The binder covers a patch of β-strands and neighbouring loops on its target, an invasion associated locus B family protein from Hyphomicrobiales. The strands present a mixture of charged, polar and hydrophobic side chains, while the loops carry several acidic residues, a methionine and a phenylalanine.

Target sequence: MIPRAILLLAPALALQTTAVPAKDGLSWGVRQDADGIVVAYEVPQTDDQRLFFSCDFASKSLTVRVPFFKEGMKDNAPTTAKLSSSGGQADLPMKLISDEMGNHFEATTTLTPALQAVLRKGQSLTLRVEGETQSFPLAGGQKGFAMMAQRCGG

Starting design, a 72-residue minibinder: MPSSITVKLFIYKRRTGRMHRYRLRVDFEHFEEYYNFIAEVYRQSRSEFYREQIAKLLERLEREYLEWLRSQ

Co-folded model of the target and the binder:
Amino acid sequence: MIPRAILLLAPALALQTTAVPAKDGLSWGVRQDADGIVVAYEVPQTDDQRLFFSCDFASKSLTVRVPFFKEGMKDNAPTTAKLSSSGGQADLPMKLISDEMGNHFEATTTLTPALQAVLRKGQSLTLRVEGETQSFPLAGGQKGFAMMAQRCGG
Amino acid sequence: MPSSITVKLFIYKRRTGRMHRYRLRVDFEHFEEYYNFIAEVYRQSRSEFYREQIAKLLERLEREYLEWLRSQ
């Protein structure tokens, strides 16, 4: 006999709650503790992080994460993203982290002088990966990237 | 029919401001508890992107659970 609990699962999703505000509330967030610093373009205090940078102070390892989905790509598939601005461009070797609950590209790299220039200059930051292009305003992010460069810059 | 399926969850932690990865073995003999946990992750998510992925996972889990029930 099929449990009734399964039949109740769909109503709990409340599909009528999908009226999500468009891009309101997106801004660059900065947070720092003893171990590292995060700079992310996000709806503050939520999992809605459109572009995420994290640096570990001890190792100087920089994690870059961007949500992404493309049918047919396998978990751990390598790719190269390109970040660009009026400050130039920087390639980010990334891999797809593809799980049943989420997909994103993730890079583990360092905060190079080229990447610092890309994040510091201009009005917009462009990310291209797997044939898709996204743009992010740089307004509001410069202080956070400067802080990150001071602690994690080469 | 396998009695469980392993999934990986990305859960936002406000104290760290980071997404954290968890490995969850969804045991079909205790399916409702696992399903409800994942549904709560869905309800707490503010990301249209992640909500879409979690919704697909929940639909798949329900389908696999129903198939497991029929095989008992």
């Amino acid at each position: 006999m099929i449990p009734r609990a399964i039949l109740l699962l769909a109503p709990a999703l409340a599909l009528q709650t999908t009226a999500v505000p468009a891009k309101d509330g997106l801004s660059w967030g900065v947070r720092q503790d003893a171990d590292g610093i995060v700079v992310a373009y996000e709806v503050p205090q939520t999992d809605d992080q459109r572009l995420f940078f994290s640096c570990d102070f001890a190792s100087k390892s920089l994690t870059v994460r961007v949500p992404f989905f493309k049918e047919g790509m396998k978990d751990n598939a390598p790719t190269t993203a390109k970040l660009s601005s009026s400050g130039g461009q920087a390639d980010l070797p990334m891999k797809l982290i593809s799980d049943e609950m989420g997909n994103h590209f993730e890079a583990t790299t360092t905060l190079t002088p080229a990447l610092q220039a890309v994040l510091r200059k201009g009005q917009s930051l462009t990310l291209r990966v797997e044939g898709e292009t996204q743009s992010f305003p740089l307004a509001g992010g410069q202080k956070g990237f400067a802080m990150m460069a001071q602690r994690c810059g080469g | 029919m396998p009695s469980s399926i392993t999934v990986k969850l990305f859960i936002y932690k406000r104290r760290t401001g980071r997404m954290h990865r968890y490995r969850l073995r969804v045991d079909f003999e205790h399916f409702e508890e696992y399903y409800n946990f994942i549904a709560e992750v869905y309800r707490q998510s503010r990301s249209e992107f992640y909500r879409e992925q979690i919704a697909k996972l929940l639909e798949r889990l329900e389908r696999e659970y129903l198939e497991w029930l029929r095989s008992q």

All structures and outcomes here come from computation, and none has been measured in an experiment. Each trial makes one mutation in the reference, meaning the best design so far, and is judged against it.

## Trial 1: Tyr50 to His

In this model, Tyr50 to His appears to leave the binder far worse at binding the target. Tyr50 sits in the binder's second helix and rests against target Gly102. With histidine, the binder cannot be placed reliably. Glycine leaves the backbone exposed to a broad ring, and the smaller, more polar imidazole may cover that surface poorly.

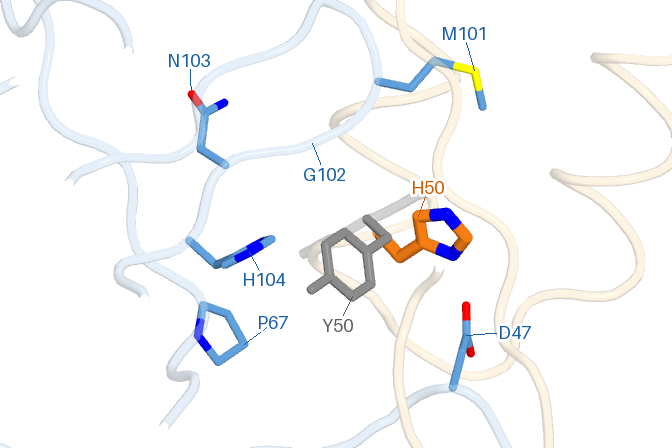
Tyr50 to His near target Asp47, Pro67 and Met101 to His104, with the old side chain in gray, the new one in orange and target residues in blue. Only one of the repeated predictions is pictured each time, with dashes for its possible hydrogen bonds; some don't hold up in repeat predictions, and the text doesn't count them.

## Trial 2: Gly17 to His

With Gly17 changed to His, binding is expected to decrease relative to the reference. Gly17, in the binder's second strand, hydrogen bonds through its backbone to target Arg31 and Gln49. The variant has no dependable bound structure. A plausible reading is that these bonds need a close approach, which a bulky side chain obstructs.

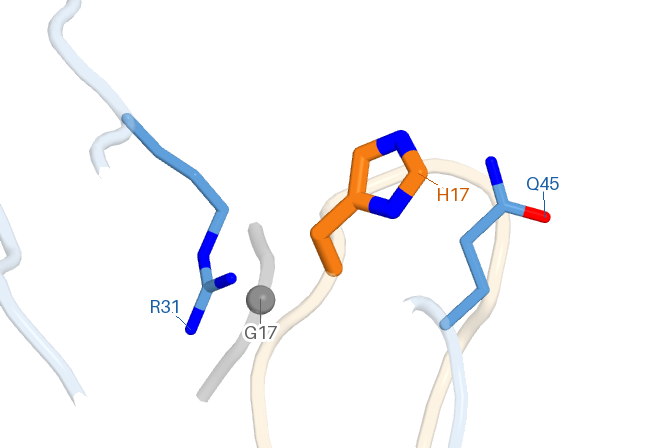
Gly17 to His, with target Arg31 and Gln45.

## Trial 3: Asn36 to Glu

The Asn36 to Glu variant is predicted to keep about the binding strength of the reference. This position in the binder's first helix makes no persistent target contact with either side chain, which probably explains why the added charge matters little. The mutation is not carried forward.

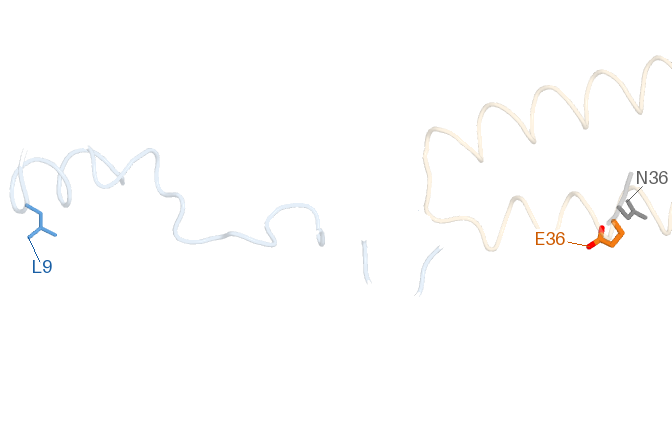
Asn36 to Glu, with the target's Leu9.

## Trial 4: Tyr12 to Thr

For Tyr12 to Thr, the takeaway is that predicted binding deteriorates sharply. Tyr12 extends from the binder's first strand to lie along target Gln45, Thr46 and Asp47. With threonine, no trustworthy placement emerges. Threonine retains a hydroxyl, but its short, branched side chain presumably cannot span this loop as the ring does.

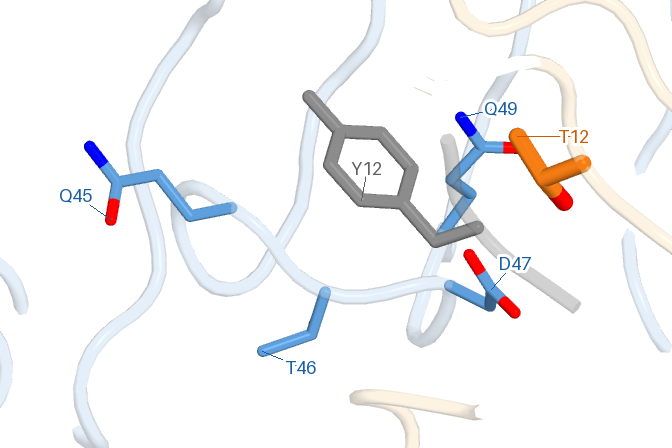
Tyr12 to Thr, with target Gln45, Thr46, Asp47 and Gln49.

## Trial 5: Ser45 to Asn

For the Ser45 to Asn variant, we'd expect binding to be much weaker than the reference's. Ser45, in the loop before the binder's second helix, hydrogen bonds to target Asp47. Asparagine can also donate a hydrogen bond, yet the modelled complex becomes uncertain. The site may need a small donor at just the distance that serine provides.

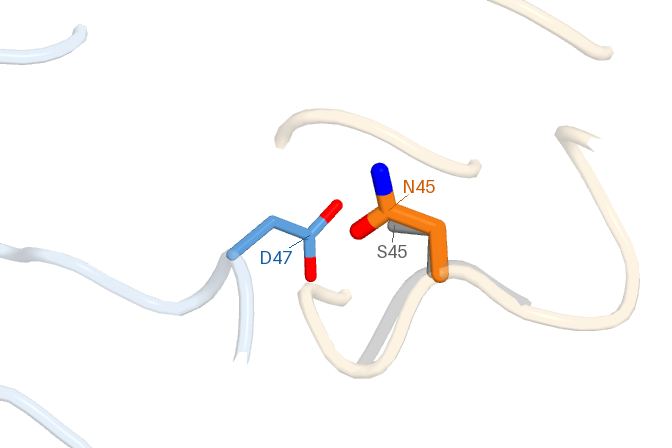
Ser45 to Asn, with target Asp47.

## Trial 6: Ser4 to Gly

Ser4 to Gly is expected to leave binding essentially as is. Neither residue, near the beginning of the binder's first strand, holds a contact with the target, so removing the side chain seems to cost the interface little. The reference keeps its serine.

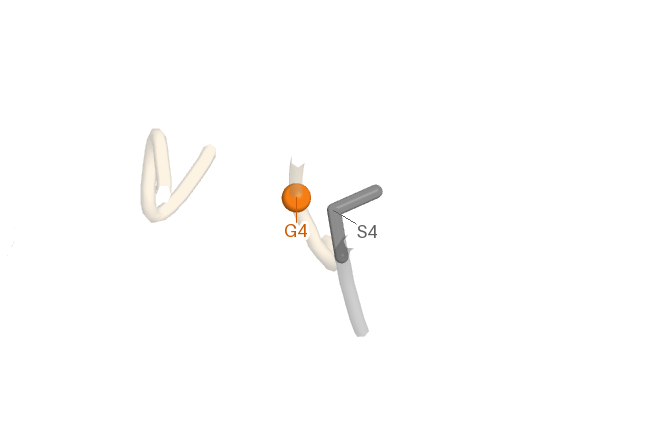
Ser4 to Gly, with no target residue close enough to be drawn.

## Trial 7: Arg21 to Ala

In the model, Arg21 to Ala appears to make the binder worse at binding. Arg21, in the binder's second strand, only grazes target Ile97 and Glu106, yet the alanine variant cannot be positioned with confidence. Such light contacts do not explain the loss well, although longer-range attraction between arginine and the glutamate could contribute.

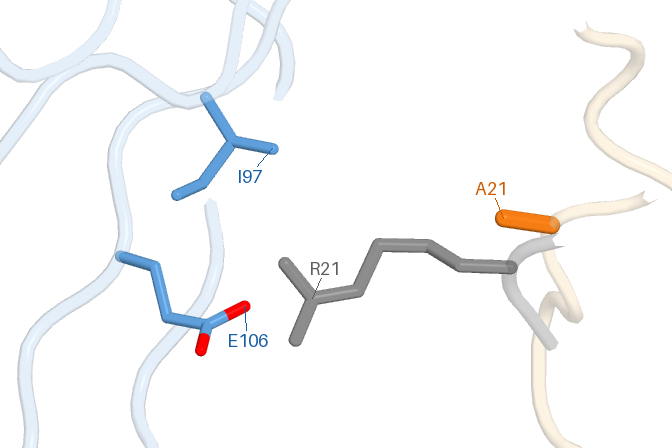
Arg21 to Ala, with target Ile97 and Glu106.

## Trial 8: Tyr12 to Gln

Once Tyr12 becomes Gln, binding is expected to fall far below that of the reference. The ring that lies against target Gln45, Thr46 and Asp47 is gone, and no reliable arrangement takes its place. Glutamine reaches farther than threonine, so extra length and hydrogen bonding capacity seem insufficient to replace a flat aromatic face.

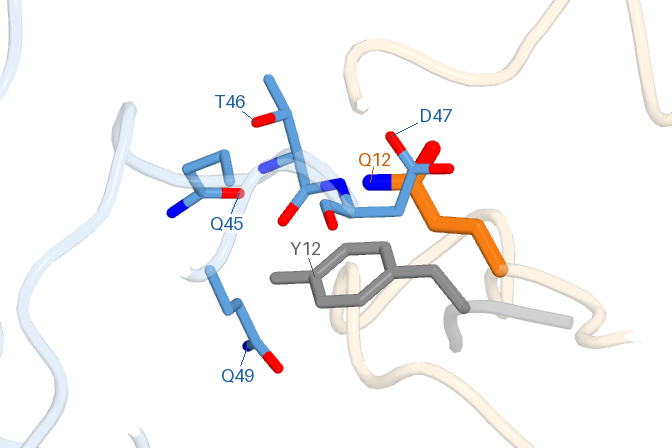
Tyr12 to Gln, with target Gln45, Thr46, Asp47 and Gln49.

## Trial 9: Phe49 to His

The modelled interaction of the Phe49 to His variant gains greatly in strength over the reference. Phe49, in the binder's second helix, sits against target Pro67, Phe68, Phe69 and Asn103. Histidine keeps the contacts with Pro67 and Phe68 and forms a hydrogen bond to the backbone of Asn103. A ring with polar nitrogens may better suit a site that mixes hydrophobic surface with exposed backbone.

Elsewhere, binder Val7 loses contact with target Glu100, and binder Arg14 loses its hydrogen bond to the backbone of target Gln45. The His49 variant becomes the reference.

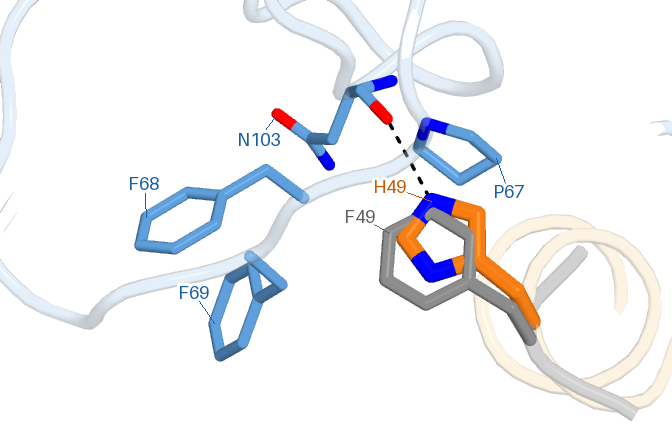
Phe49 to His, with target Pro67, Phe68, Phe69 and Asn103.

## Trial 10: Met19 to Tyr

The prediction for Met19 to Tyr is that binding deteriorates. Met19, in the binder's second strand, leans on target Asp47. Tyrosine keeps that contact, adds a hydrogen bond to the same aspartate and reaches target Met101, but the binder adopts a different pose. Accommodating the tyrosine may compromise the overall fit, so a new hydrogen bond need not be a net gain.

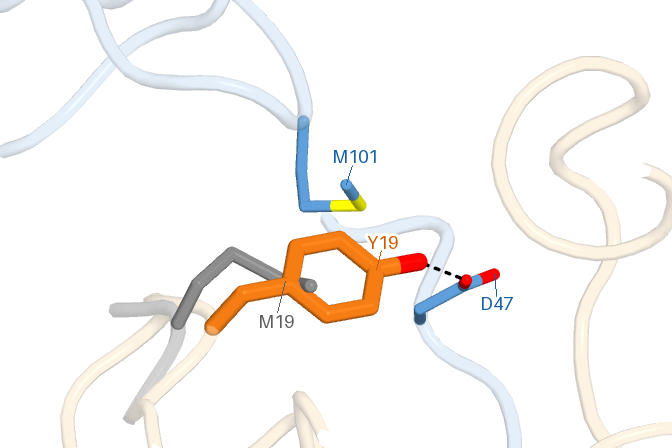
Met19 to Tyr, with target Asp47 and Met101.

## Trial 11: Tyr12 to Lys

For Tyr12 to Lys, we'd expect much weaker binding than the reference's. Lysine offers a positive charge where tyrosine meets target Gln45, Thr46 and Asp47, but the variant finds no well-defined position on the target. Together with threonine and glutamine, this suggests that the loop favors the ring's shape over a polar or complementary charged group alone.

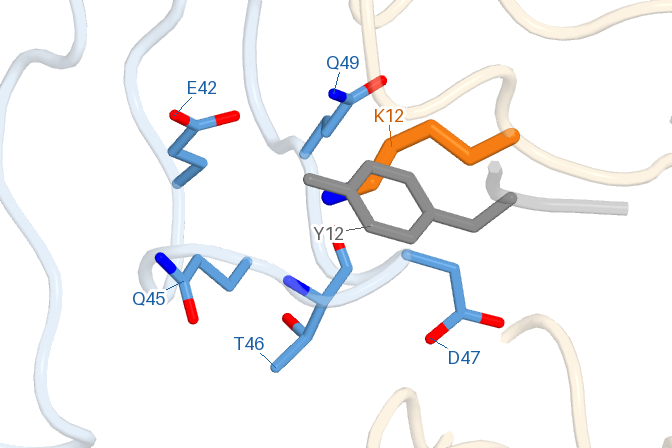
Tyr12 to Lys, with target Glu42, Gln45, Thr46, Asp47 and Gln49.

## Trial 12: Lys56 to Trp

Lys56 to Trp is expected to weaken binding. Lys56, in the binder's second helix, just brushes target Phe69. Tryptophan makes fuller contact with that ring, and binder Gln53 gains contact with target Gly102. These added contacts do not account for the decline, and the lysine stays.

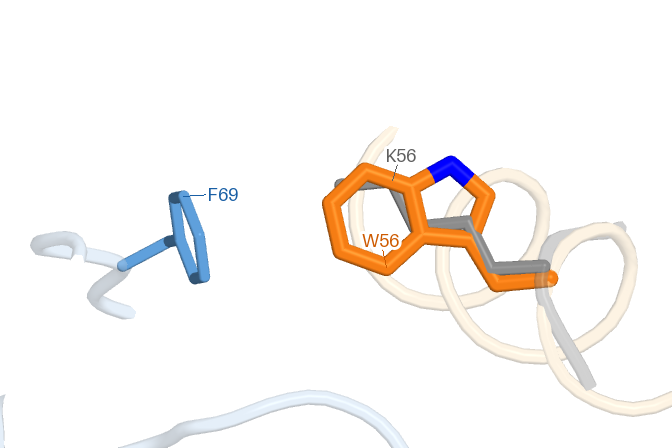
Lys56 to Trp, with target Phe69.

## Trial 13: Tyr50 to Thr

In this model, Tyr50 to Thr appears to leave the binder far less able to bind. The tyrosine's contact with target Gly102 disappears, threonine scarcely reaches target Asp47 and Met101, and the binder shifts. As with histidine at this position, the likely problem is a side chain too small to fill the space.

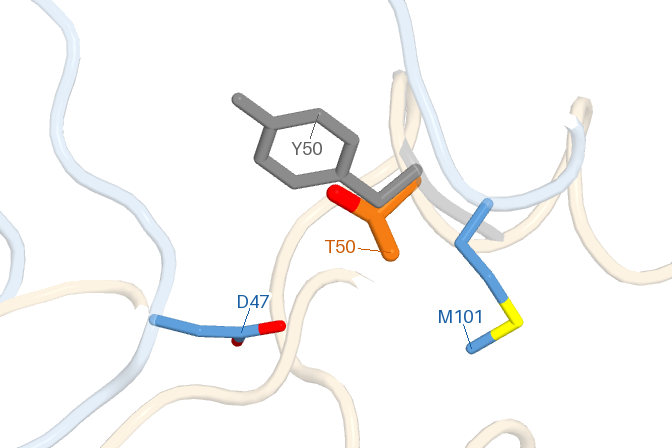
Tyr50 to Thr, with target Asp47 and Met101.

## Trial 14: Met19 to Phe

With Met19 changed to Phe, binding is expected to increase relative to the reference. Phenylalanine retains methionine's contact with target Asp47 and extends to target Gln49. Binder Tyr50 also gains contact with target Pro67. Against this, binder Arg21 comes near the like-charged target Arg65, and binder Gln53 loses its hydrogen bond to target Asn103.

Phenylalanine and tyrosine differ only by a hydroxyl, which suggests that a ring suits this position and that the hydroxyl is the liability in trial 10. Phe19 joins His49 in the reference.

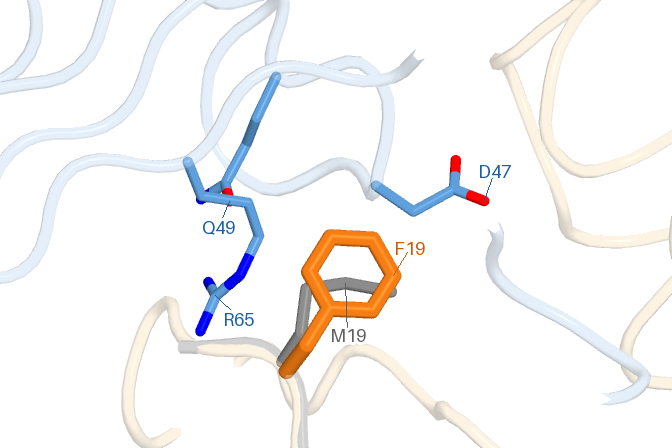
Met19 to Phe, with target Asp47, Gln49 and Arg65.

## Trial 15: Ser47 to Val

The interaction made by the Ser47 to Val variant is predicted to gain strength over the reference. Ser47, in the binder loop before the second helix, touches target Asp47 and Asp48 and makes a backbone hydrogen bond to the former. Valine loses that bond but still touches both aspartates and also reaches target Phe69, whose ring is a plausible partner for its methyl groups.

The binder shifts as well. Its Lys8 gains a backbone-to-backbone hydrogen bond with target Glu100, its Tyr50 meets target Asp47, and its Arg18 trades target Val38 for Phe52. Its His49 leaves target Pro67 and Phe68. The benefit may therefore come partly from this wider resettling. Val47 is carried forward.

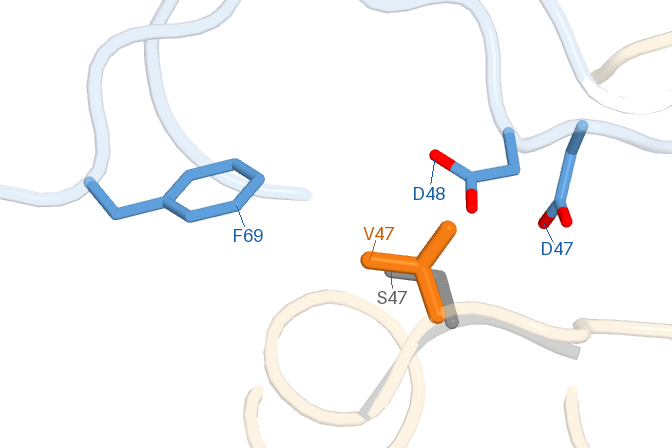
Ser47 to Val, with target Asp47, Asp48 and Phe69.

## Trial 16: Leu9 to Lys

The takeaway for Leu9 to Lys is a large drop in predicted binding. Leu9, in the binder's first strand, nestles against target Glu100 and Met101, whereas lysine holds no lasting contact. The binder shifts, its Lys8 loses the backbone bond with target Glu100, and its Phe10 separates from target Arg65 and His104. Despite the nearby glutamate, this position seems to need hydrophobic packing, perhaps to hold the strand in place. The leucine stays.

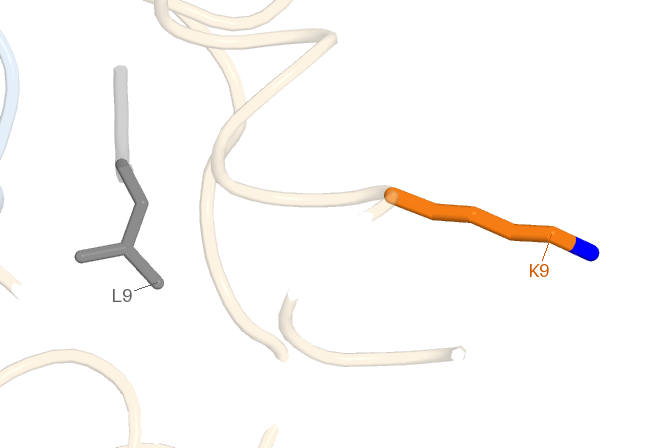
Leu9 to Lys, with no target residue close enough to be drawn.

## The final design and what the target favors

The best design combines Phe49 to His, Met19 to Phe and Ser47 to Val. It is predicted to bind far better than the starting design, and its interface is modelled with confidence.

Final sequence: MPSSITVKLFIYKRRTGRFHRYRLRVDFEHFEEYYNFIAEVYRQSRVEHYREQIAKLLERLEREYLEWLRSQ

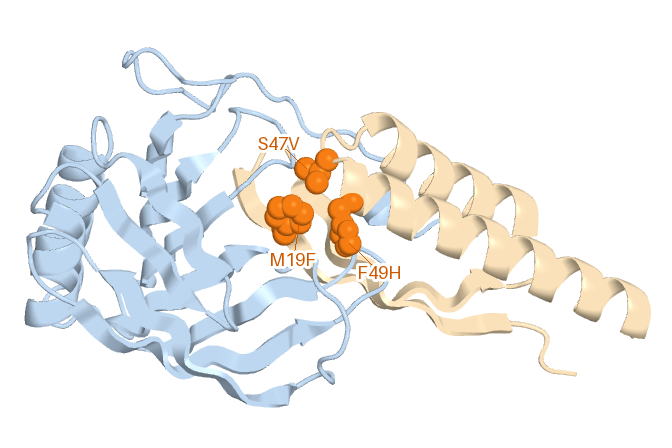
The final complex, with the target in pale blue, the binder in pale orange and the changed side chains, Phe19, Val47 and His49, as orange spheres.

The predictions favor a binder that grips the target loops around Asp47 and Met101. Target Asp47 is surrounded by binder Tyr12, Phe19, Val47 and Tyr50, with hydrogen bonds from binder Ser45 and the Arg46 backbone. Target Glu100 and Met101 meet a hydrophobic face that includes binder Leu9, Ile54 and Leu57, and binder Arg60 forms a salt bridge with the glutamate. Of this latter group, only Leu9 is tested by mutation.

On the binder, the favored side chains are tyrosine at 12 and 50, a ring without a hydroxyl at 19, and aliphatic groups at 9 and 47. Glycine is preferred at 17, a small hydrogen bond donor at 45, and arginine at 21, where it ends up in a salt bridge with target Glu106. Histidine is favored over phenylalanine at 49, although in the final model it rests on target Phe69 without its earlier hydrogen bond.

The predictions argue against shrinking either tyrosine, enlarging Gly17 or Ser45, trimming Arg21, or placing tryptophan at 56. They also discourage replacing well-packed binder residues such as Leu9 and Tyr12 with lysine, even beside the target's acidic side chains.